Antibody variants against the regulatory protein ArsR

Let us begin with the surface that our antibody covers on ArsR, a regulatory protein from Caldicellulosiruptor. At its center, a helix runs out into a loop that offers both charged side chains and exposed backbone. On one side lie a few strand residues and a partly hydrophobic patch formed by helices. On the other are the target's last helix and its tail.

The target sequence is: MTRLNEILYALSDTTRLRILNILAHREQNVSSLVHLIQESQPKVSRHLAYLKNVGLIEARNHAQKRIYSIKEDVFEKYPFLKALIQDLAKVDIFANDLRLLSSLS

The binder is an antibody Fv, which starts as: VH: QVQLVQSGAEVKKPGSSVKVSCKASGYSSRYTYVSWVRQAPGQGLEYLGIINAWLYVTNYNEKFKGRVTITADKSTSTAYMELSSLRSEDTAVYYCARLNMSISSPNYNQYVWGQGTMVTVSS VL: DVVMTQSPLSLPVTLGQPASISCRSSQSLLLSNGKTNVYWFQQRPGQSPRRLIYEVSKRDSGVPDRFSGSGSGTDFTLKISRVEAEDVGVYYCMQFDPLSSTFGQGTKLEIK

This is the structural model for those sequences.
């Protein structure tokens, strides 16, 4: 079980917050996240590994690609994360991420 | 194929509230968004708001913020729109529309409309 | 907020002739990834709307190839290469934004 402190620390990084918010609204592969976030693939992959290790996201294979998404039970375990995602839509950097998601394949 | 079935027509008095339901009658998946749109008689389409039906995260047209509440129940694949403090100007057909944004879903990028629900507000 | 303005609002067309509908946004809809989320909808008399075009120019499944979309920035166009009787109805452009979407006023297409 991941401790609350570890989750709050994982979310203290803006890039990890962007990744979490993006994956809450739409599942993504690594290459799509790299293009949306504008960070190097090694950096994005490390952030994904971190978020996965603390139990916030999961990965699965689909059509020969690895797809990441918010872990199914995370909002039941940590209701404050739902409120956070709702409020991030009011902050410009995260709102812009959501607009870009509507155009990704 | 996903079909959206809305609740039946309603006649309401000014000052009351109406709650319209929108149920998917087929496959439903994560990353599904439900929009609500209305159309007054002889008029164009007017956007009310959207819900992520999986997360229950909502965004509203500011014109209706404070009067409109959009909710969902993923266990029944049903979204709801409630409009309070009804006026005669709220007489319209209310539509739900669903967009699937899950790239792993066979329904990816499908944009489907419900049949519409007539709401009449009269004294 | 984004305003979508359609012209013409009424479009009588002879069967078999082309039709063109314009939609202009109050601000650029170009996203930083080079894409634009403009949709076109058709509403036949007495029916729910149906999406024809997404992302400016991409046809939805089952939409005849006589329908095409184009445009960029603030100016968008829906074209019907040869109008058929079943094309009668009202056409709407919409900028799709999961935070705040808006429709144009609609263009009523009628057969002369």
């Amino acid at each position: 079980m991941t401790r609350l402190n570890e989750i709050l620390y994982a979310l203290s990084d803006t890039t990890r917050l962007r990744i979490l918010n993006i994956l809450a609204h739409r599942e993504q592969n690594v290459s799509s996240l790299v293009h949306l976030i504008q960070e190097s693939q090694p950096k994005v992959s490390r952030h994904l590994a971190y978020l996965k290790n603390v139990g916030l996201i999961e990965a699965r294979n689909h059509a020969q690609k690895r797809i990441y998404s918010i872990k199914e039970d995370v909002f039941e375990k940590y209701p404050f994360l739902k409120a956070l995602i709702q409020d991030l839509a009011k902050v410009d950097i995260f709102a812009n991420d959501l607009r870009l998601l509507s155009s990704l394949s | 194929q996903v079909q959206l079935v809305q609740s039946g027509a309603e006649v309401k008095k000014p000052g009351s509230s109406v709650k319209v339901s929108c149920k998917a009658s087929g496959y439903s998946s994560r990353y599904t968004y439900v929009s609500w749109v209305r159309q007054a008689p002889g008029q164009g389409l007017e956007y009310l708001g959207i819900i992520n039906a999986w997360l229950y995260v909502t965004n509203y047209n500011e014109k209706f913020k404070g009067r409109v509440t959009i909710t969902a129940d993923k266990s029944t694949s049903t979204a709801y729109m409630e409009l309070s403090s009804l006026r005669s100007e709220d007489t319209a057909v209310y539509y739900c529309a669903r967009l699937n944004m899950s790239i792993s879903s066979p329904n990816y990028n499908q944009y489907v409309w419900g049949q519409g629900t007539m709401v009449t507000v009269s004294s | 907020d984004v305003v979508m303005t359609q012209s013409p609002l009424s479009l009588p067309v002879t069967l078999g002739q082309p039709a063109s509908i314009s939609c202009r946004s109050s601000q650029s809809l170009l996203l930083s990834n080079g894409k634009t989320n403009v949709y076109w909808f058709q509403q036949r008399p007495g029916q729910s709307p149906r999406r024809l075009i997404y992302e400016v120019s991409k046809r939805d499944s089952g939409v005849p190839d006589r329908f095409s979309g184009s445009g960029s920035g603030t100016d968008f166009t829906l074209k019907i290469s040869r109008v058929e009787a079943e094309d009668v109805g009202v056409y709407y452009c919409m900028q799709f934004d999961p935070l705040s979407s808006t429709f144009g006023q609609g263009t009523k297409l009628e057969i002369k």

The structures and binding effects we discuss may be plausible, but all are computed and none is measured. Binder residues carry H: for the heavy chain or L: for the light chain, and target residues have no prefix. Numbering runs sequentially along each chain. Every design is made from, and compared with, the best so far, which we call the parent sequence.

We start with H:Arg30 to Ile and H:Tyr31 to Asp, both in CDR-H1, and the design comes out level in the prediction. The arginine forms a salt bridge with Glu58 and hydrogen bonds with Ser69 and the Ile70 backbone. The tyrosine lies along Ala24 through Glu27 and bonds to the Leu23 backbone. Neither replacement holds a lasting contact. New interactions elsewhere, including a bond from H:Asn52 to the His25 backbone, may compensate. The parent sequence stays.

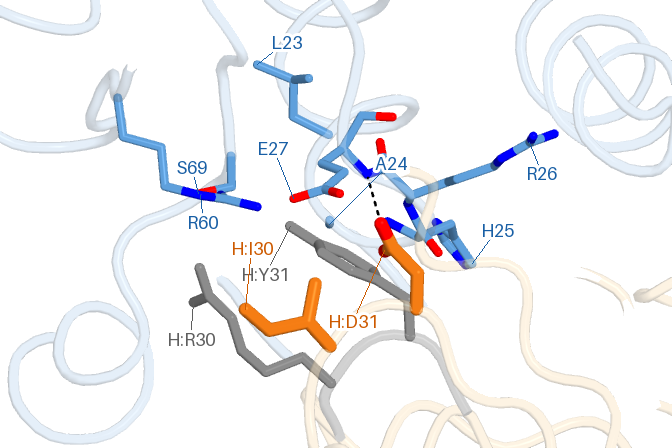
H:Arg30 to Ile and H:Tyr31 to Asp near Leu23 through Glu27 and Ser69, with old side chains in gray, new ones in orange and target residues in blue. The close-ups each come from a single predicted structure, whose polar contacts are dashed; the text counts only contacts that most of the models share.

Next is L:Asn37 to Ile in CDR-L1, which is about equal by the score. Isoleucine rests against Ser102 and Ser103, as asparagine does, but cannot make the hydrogen bond to Ser102. That bond appears dispensable, or is offset by new light-chain contacts with Leu104. We keep the asparagine.

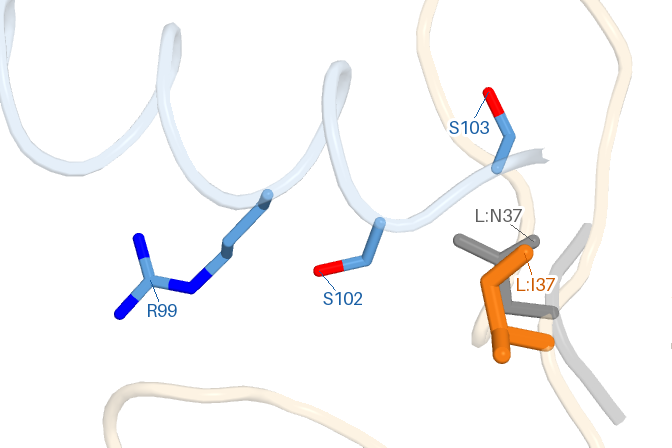
L:Asn37 to Ile beside Arg99, Ser102 and Ser103.

In CDR-H2, H:Val57 to Ala leaves the prediction essentially unchanged. Valine leans on Gln86, while the shorter alanine hardly reaches it, so this contact seems to contribute little. The mutation is not carried forward.

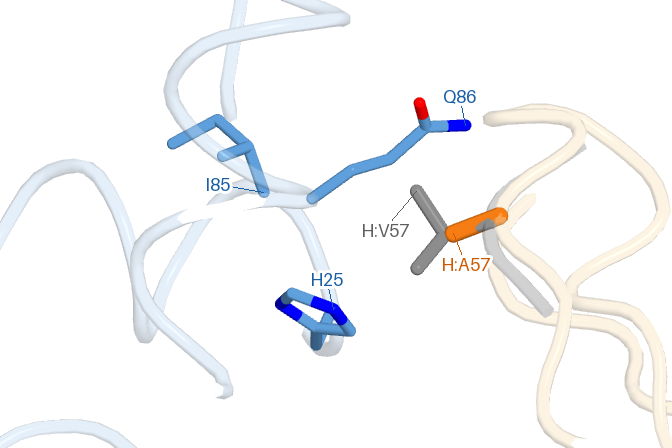
H:Val57 to Ala with His25, Ile85 and Gln86.

Now take H:Tyr56 to Gly together with H:Val57 to Ser. This design comes out ahead in the prediction. The tyrosine only grazes Lys82 and Gln86, and both new residues make just glancing contact, at Gln86 and, for serine, His25. Next door, H:Leu55 gains Ile85 and loses Ala24. Smaller residues may let the loop settle differently against the helices, although we cannot credit either mutation alone. Both enter the parent sequence.

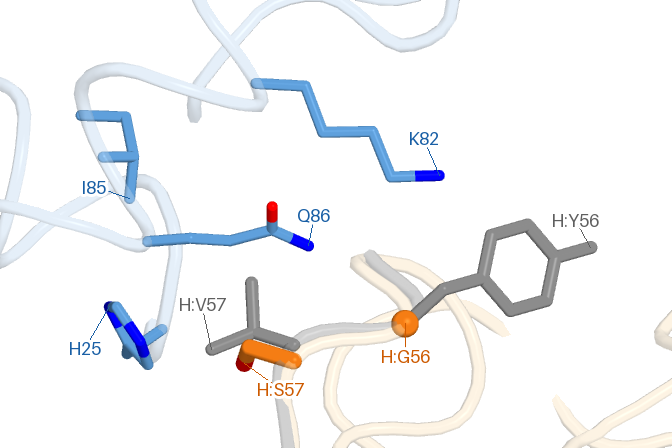
H:Tyr56 to Gly and H:Val57 to Ser facing His25, Lys82, Ile85 and Gln86.

With L:Asn33 to Arg and L:Lys35 to His in CDR-L1, the design roughly ties by the score. The arginine gives up Leu100 and Ser103 and reaches over to hydrogen bond with Gln38 and the backbone of the target's His35. The new histidine also bonds to His35, and trades the lysine's Ser103 contact for Leu100 and Leu104. The loop has different partners without a net gain, and we keep neither mutation.

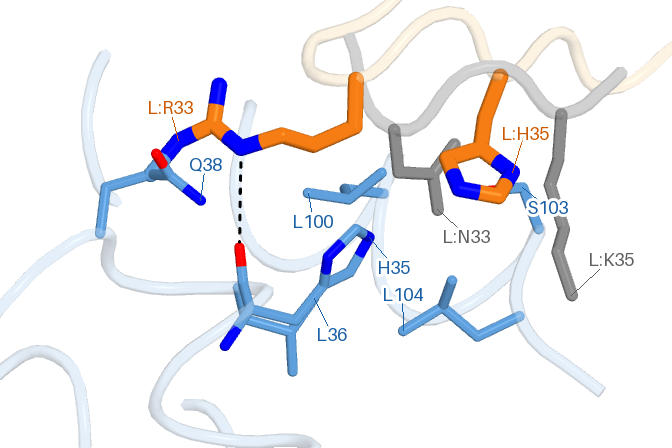
L:Asn33 to Arg and L:Lys35 to His among the target's His35, Gln38, Leu100, Ser103 and Leu104.

Moving to CDR-H3, H:Ser104 to Asn comes out even in the prediction. Serine's hydrogen bond to Arg60 gives way to bonds with Glu27 and His62, and either residue sits against His62. One small polar side chain can apparently stand in for another on this polar surface. Serine stays.

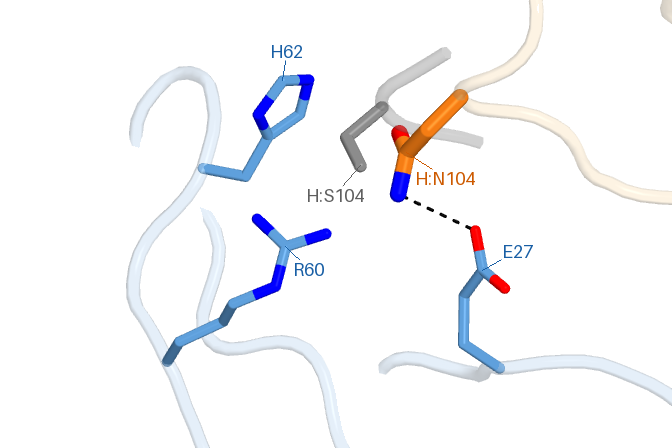
H:Ser104 to Asn next to Glu27, Arg60 and His62.

Back in CDR-H1, H:Tyr31 to Lys is inferior by the score. Lysine gains a salt bridge with Glu27, but loses the ring's broad contact and its bonds to the Leu23 and Ile70 backbones. It also brings a positive charge close to Arg60, while neighboring H:Arg30 loses its links to Glu58 and Ser69. Since the first design shed the tyrosine without penalty, crowding of positive charges is a plausible cause. We set it aside.

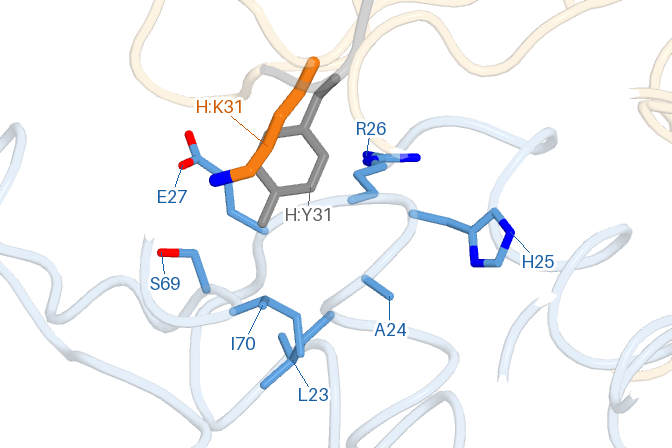
H:Tyr31 to Lys alongside Leu23 through Glu27, Ser69 and Ile70.

The pair H:Arg30 to Trp and H:Leu55 to Phe is superior by the score. Tryptophan gives up the arginine's salt bridge and hydrogen bonds and finds no stable partner in this model, though it does remove a positive charge near Arg60. In CDR-H2, phenylalanine keeps leucine's contacts with His25, Phe75 and Ile85, extends to Ala24, Lys82 and Gln86, and bonds to Lys82 through its backbone. The larger ring probably fills this patch more completely, but the pair alone cannot establish that. Both mutations join the parent sequence.

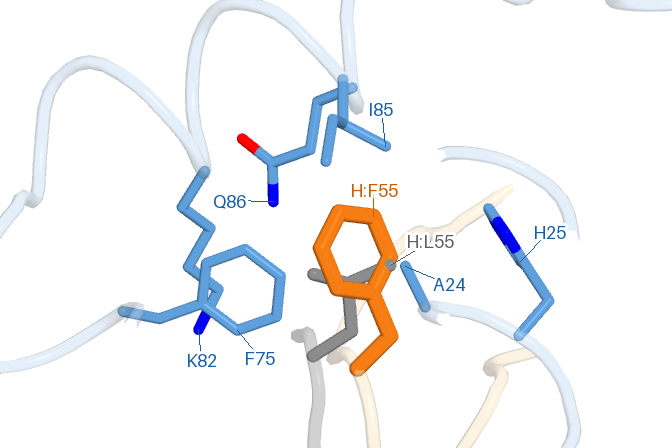
H:Leu55 to Phe amid Ala24, His25, Phe75, Lys82, Ile85 and Gln86.

H:Phe55 to Leu, with the tryptophan left in place, comes out behind in the prediction. Leucine retains His25, Phe75 and the backbone bond to Lys82, but loses the ring's wider reach. Hydrogen bonds from H:Asn52 and H:Ser57 to His25 disappear as well. This isolates H:Phe55 and indicates that it helps in its own right, so it stays.

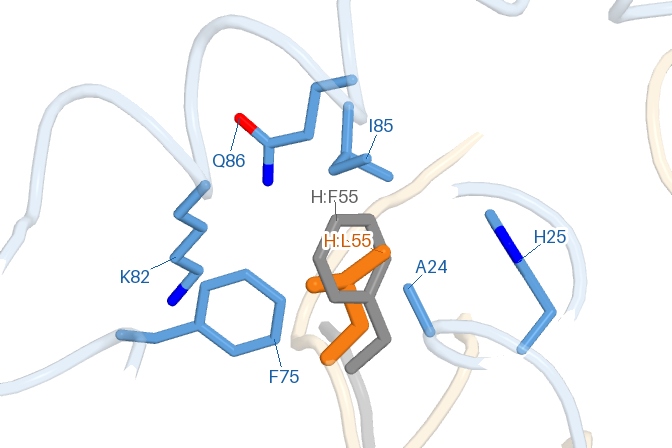
H:Phe55 to Leu with Ala24, His25, Phe75, Lys82, Ile85 and Gln86.

Combining H:Tyr108 to Met in CDR-H3 with L:Leu99 to Asp in CDR-L3 gives a design that is far inferior by the score. In the parent sequence, the tyrosine hydrogen bonds to Arg26 and lies against Leu104, while the leucine meets Ala95. The variant cannot be placed reliably on the target, so we have no new contacts to interpret. Losing the ring and its hydroxyl could be costly, as could putting a charge at a nonpolar contact. Neither mutation is kept.

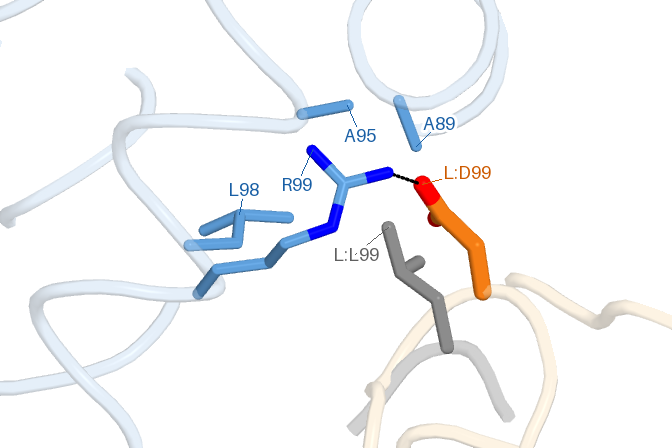
L:Leu99 to Asp, shown with Ala89, Ala95, Leu98 and Arg99.

Consider now H:Tyr108 to Lys with L:Pro98 to Glu, which comes out far behind in the prediction. Lysine makes no persistent contact, and its charge seems a poor match for Arg26. In CDR-L3, proline fits against Leu98, Arg99 and Ser102, whereas glutamate meets Leu101 instead and may leave the loop less rigid. Either change could be responsible, and both are dropped.

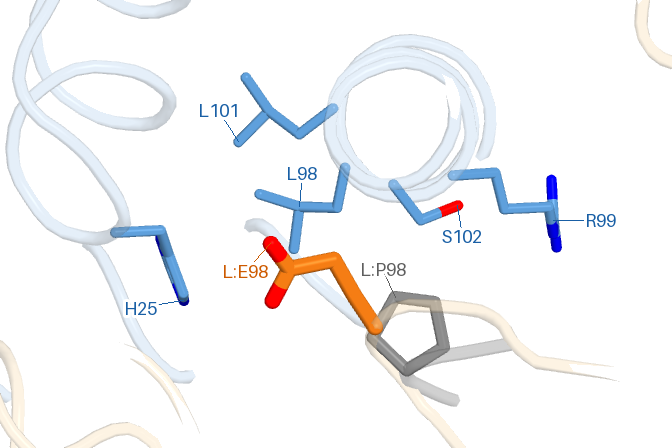
L:Pro98 to Glu near Leu98, Arg99, Leu101 and Ser102.

The single mutation H:Tyr31 to Gly comes out ahead in the prediction. The ring's contacts with His25, Arg26 and Glu27 are replaced by a hydrogen bond directly between the glycine backbone and that of His25. Meanwhile, H:Ile103 gains a backbone bond to Glu27, and H:Tyr108 bonds to the Ser105 backbone. Having no side chain presumably lets the main chain approach the target more closely. Glycine becomes part of the parent sequence.

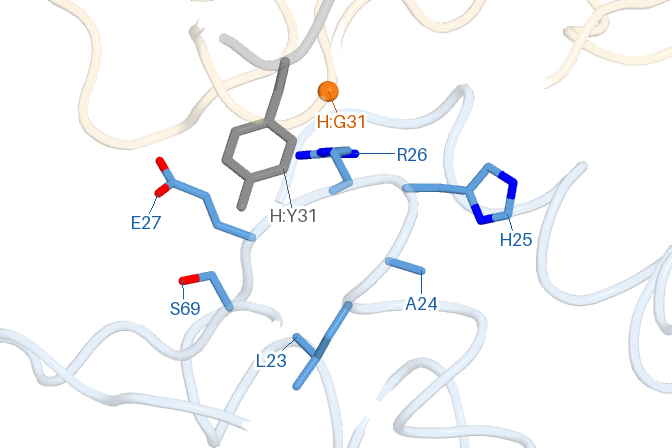
H:Tyr31 to Gly beside Leu23 through Glu27 and Ser69.

H:Phe55 to Tyr is far inferior by the score. The ring keeps most of its neighbors and gains a hydrogen bond to the Lys82 backbone, but loses contact with Phe75. Those modest changes hardly explain so large a drop. One possibility is that the added hydroxyl costs more to accommodate in this partly hydrophobic patch than its bond returns. We keep phenylalanine.

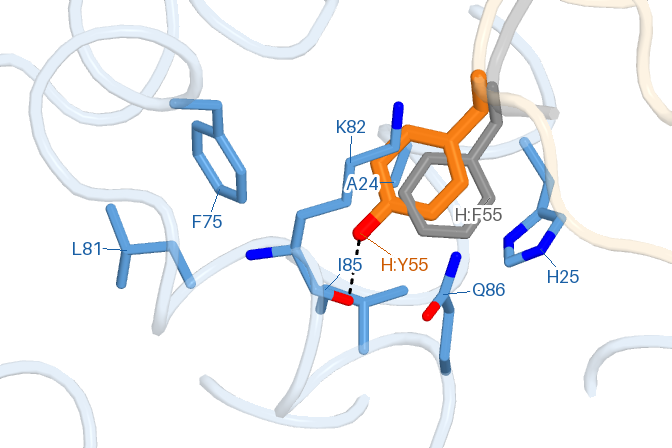
H:Phe55 to Tyr among Ala24, His25, Phe75, Leu81, Lys82, Ile85 and Gln86.

Pairing H:Tyr108 to His with L:Asp97 to Trp puts the design far behind in the prediction. The shorter histidine only skims Arg26, Leu104 and Ser105, losing both of the tyrosine's hydrogen bonds. In CDR-L3, tryptophan still lies against Arg99 but cannot replace the aspartate's salt bridge. Either loss could account for the drop, and we retain neither mutation.

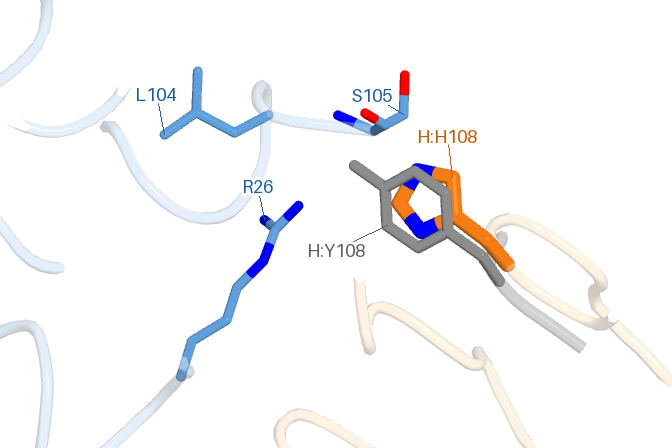
H:Tyr108 to His with Arg26, Leu104 and Ser105.

When H:Trp30 to Arg accompanies H:Phe55 to Tyr, the design comes out behind in the prediction. In the current parent sequence, the tryptophan rests on Glu27, Ser69 and Ile70. Arginine restores the Glu58 salt bridge and the Ser69 bond, along with the like charge near Arg60. The tyrosine now keeps Phe75, loses Ala24 and bonds to the backbones of Lys82 and Gln86. Both tyrosine designs trail despite their different contacts, which suggests that the hydroxyl itself is unwelcome. The parent sequence is unchanged.

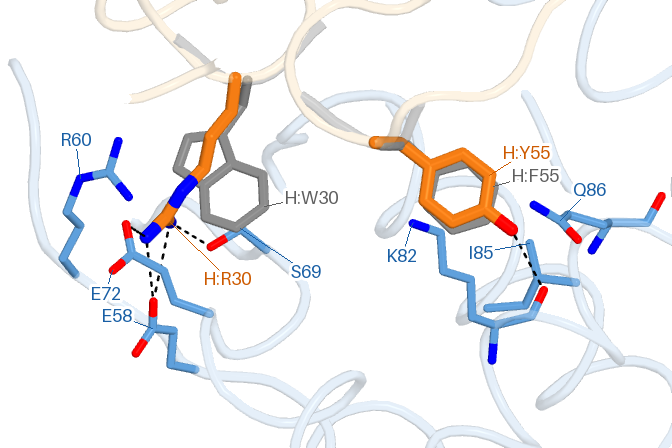
H:Trp30 to Arg and H:Phe55 to Tyr with Glu58, Arg60, Ser69, Lys82, Ile85 and Gln86.

H:Trp54 to Phe in CDR-H2, together with L:Phe96 to Asn in CDR-L3, is far inferior by the score. Where the tryptophan just brushes Ala24, the new phenylalanine meets Phe75, Glu76 and Lys82, but H:Asn52 and H:Phe55 both lose hold of His25. The new asparagine all but gives up the contact with Ser102. A shifted heavy-chain loop or the missing light-chain ring could be to blame, and both mutations are discarded.

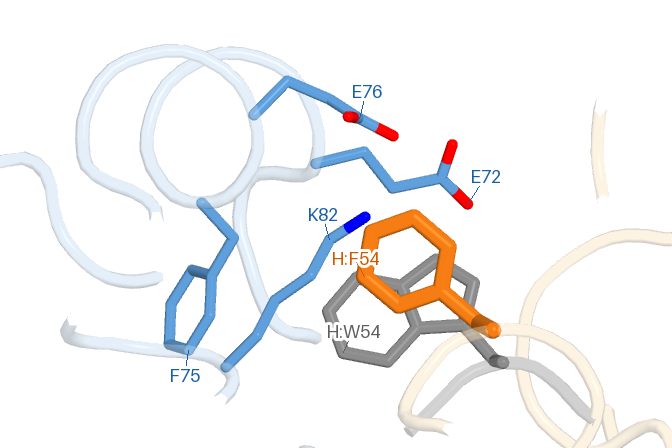
H:Trp54 to Phe near Glu72, Phe75, Glu76 and Lys82, with the old binder overlaid on the new pose.

With H:Gly31 to Asn and H:Ser104 to Ala, the design comes out far behind in the prediction. Asparagine touches Glu27 and bonds to its backbone, but glycine's backbone link to His25 is gone. Alanine stays against His62 while losing serine's hydrogen bonds to Glu27 and Arg60. Both changes plausibly disturb the bonding around the central loop, though we cannot separate their effects. Neither is kept.

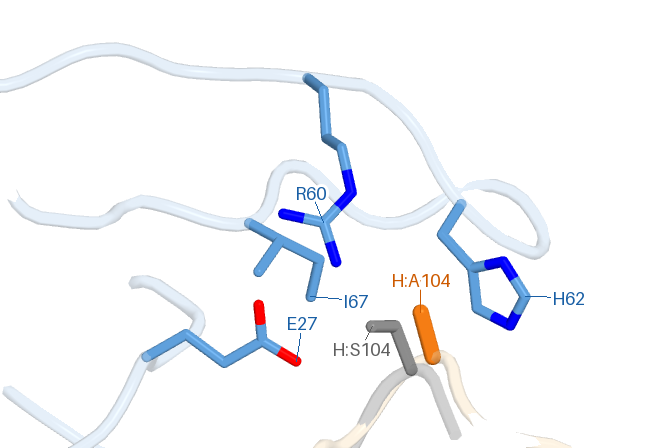
H:Ser104 to Ala beside Glu27, Arg60, His62 and Ile67.

The best design overall therefore carries H:Arg30 to Trp, H:Tyr31 to Gly, H:Leu55 to Phe, H:Tyr56 to Gly and H:Val57 to Ser. It comes out far ahead of the start in the prediction, and its interface is modelled with confidence.

Its sequence is: VH: QVQLVQSGAEVKKPGSSVKVSCKASGYSSWGTYVSWVRQAPGQGLEYLGIINAWFGSTNYNEKFKGRVTITADKSTSTAYMELSSLRSEDTAVYYCARLNMSISSPNYNQYVWGQGTMVTVSS VL: DVVMTQSPLSLPVTLGQPASISCRSSQSLLLSNGKTNVYWFQQRPGQSPRRLIYEVSKRDSGVPDRFSGSGSGTDFTLKISRVEAEDVGVYYCMQFDPLSSTFGQGTKLEIK

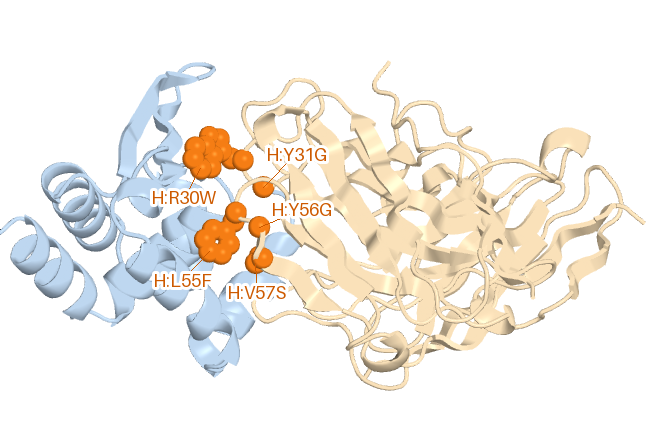
The whole final complex, with the target in pale blue, the binder in pale orange and the side chains that differ from the start as orange spheres.

So what does this target want from a binder? Most clearly, the predictions favor a nonpolar aromatic ring, H:Phe55, on the patch around Phe75 and Ile85, and the absence of a side chain, H:Gly31, where the main chain can meet that of His25. They also favor small residues in H:Gly56 and H:Ser57, taken together. H:Trp30 is in the best design, but its contribution is never tested alone.

Around the central loop and the last helix, the predictions favor keeping a small hydrogen-bonding residue like H:Ser104, the ring and hydroxyl of H:Tyr108 by Arg26, the acid of L:Asp97 against Arg99, and the nonpolar contacts of L:Phe96, L:Pro98 and L:Leu99, though that evidence comes mostly from paired mutations. CDR-L1 appears more tolerant. The choices they argue against are leucine or tyrosine in place of H:Phe55, lysine in place of H:Gly31, and changes that cost the binder its hydrogen bonds along His25, Arg26 and Glu27.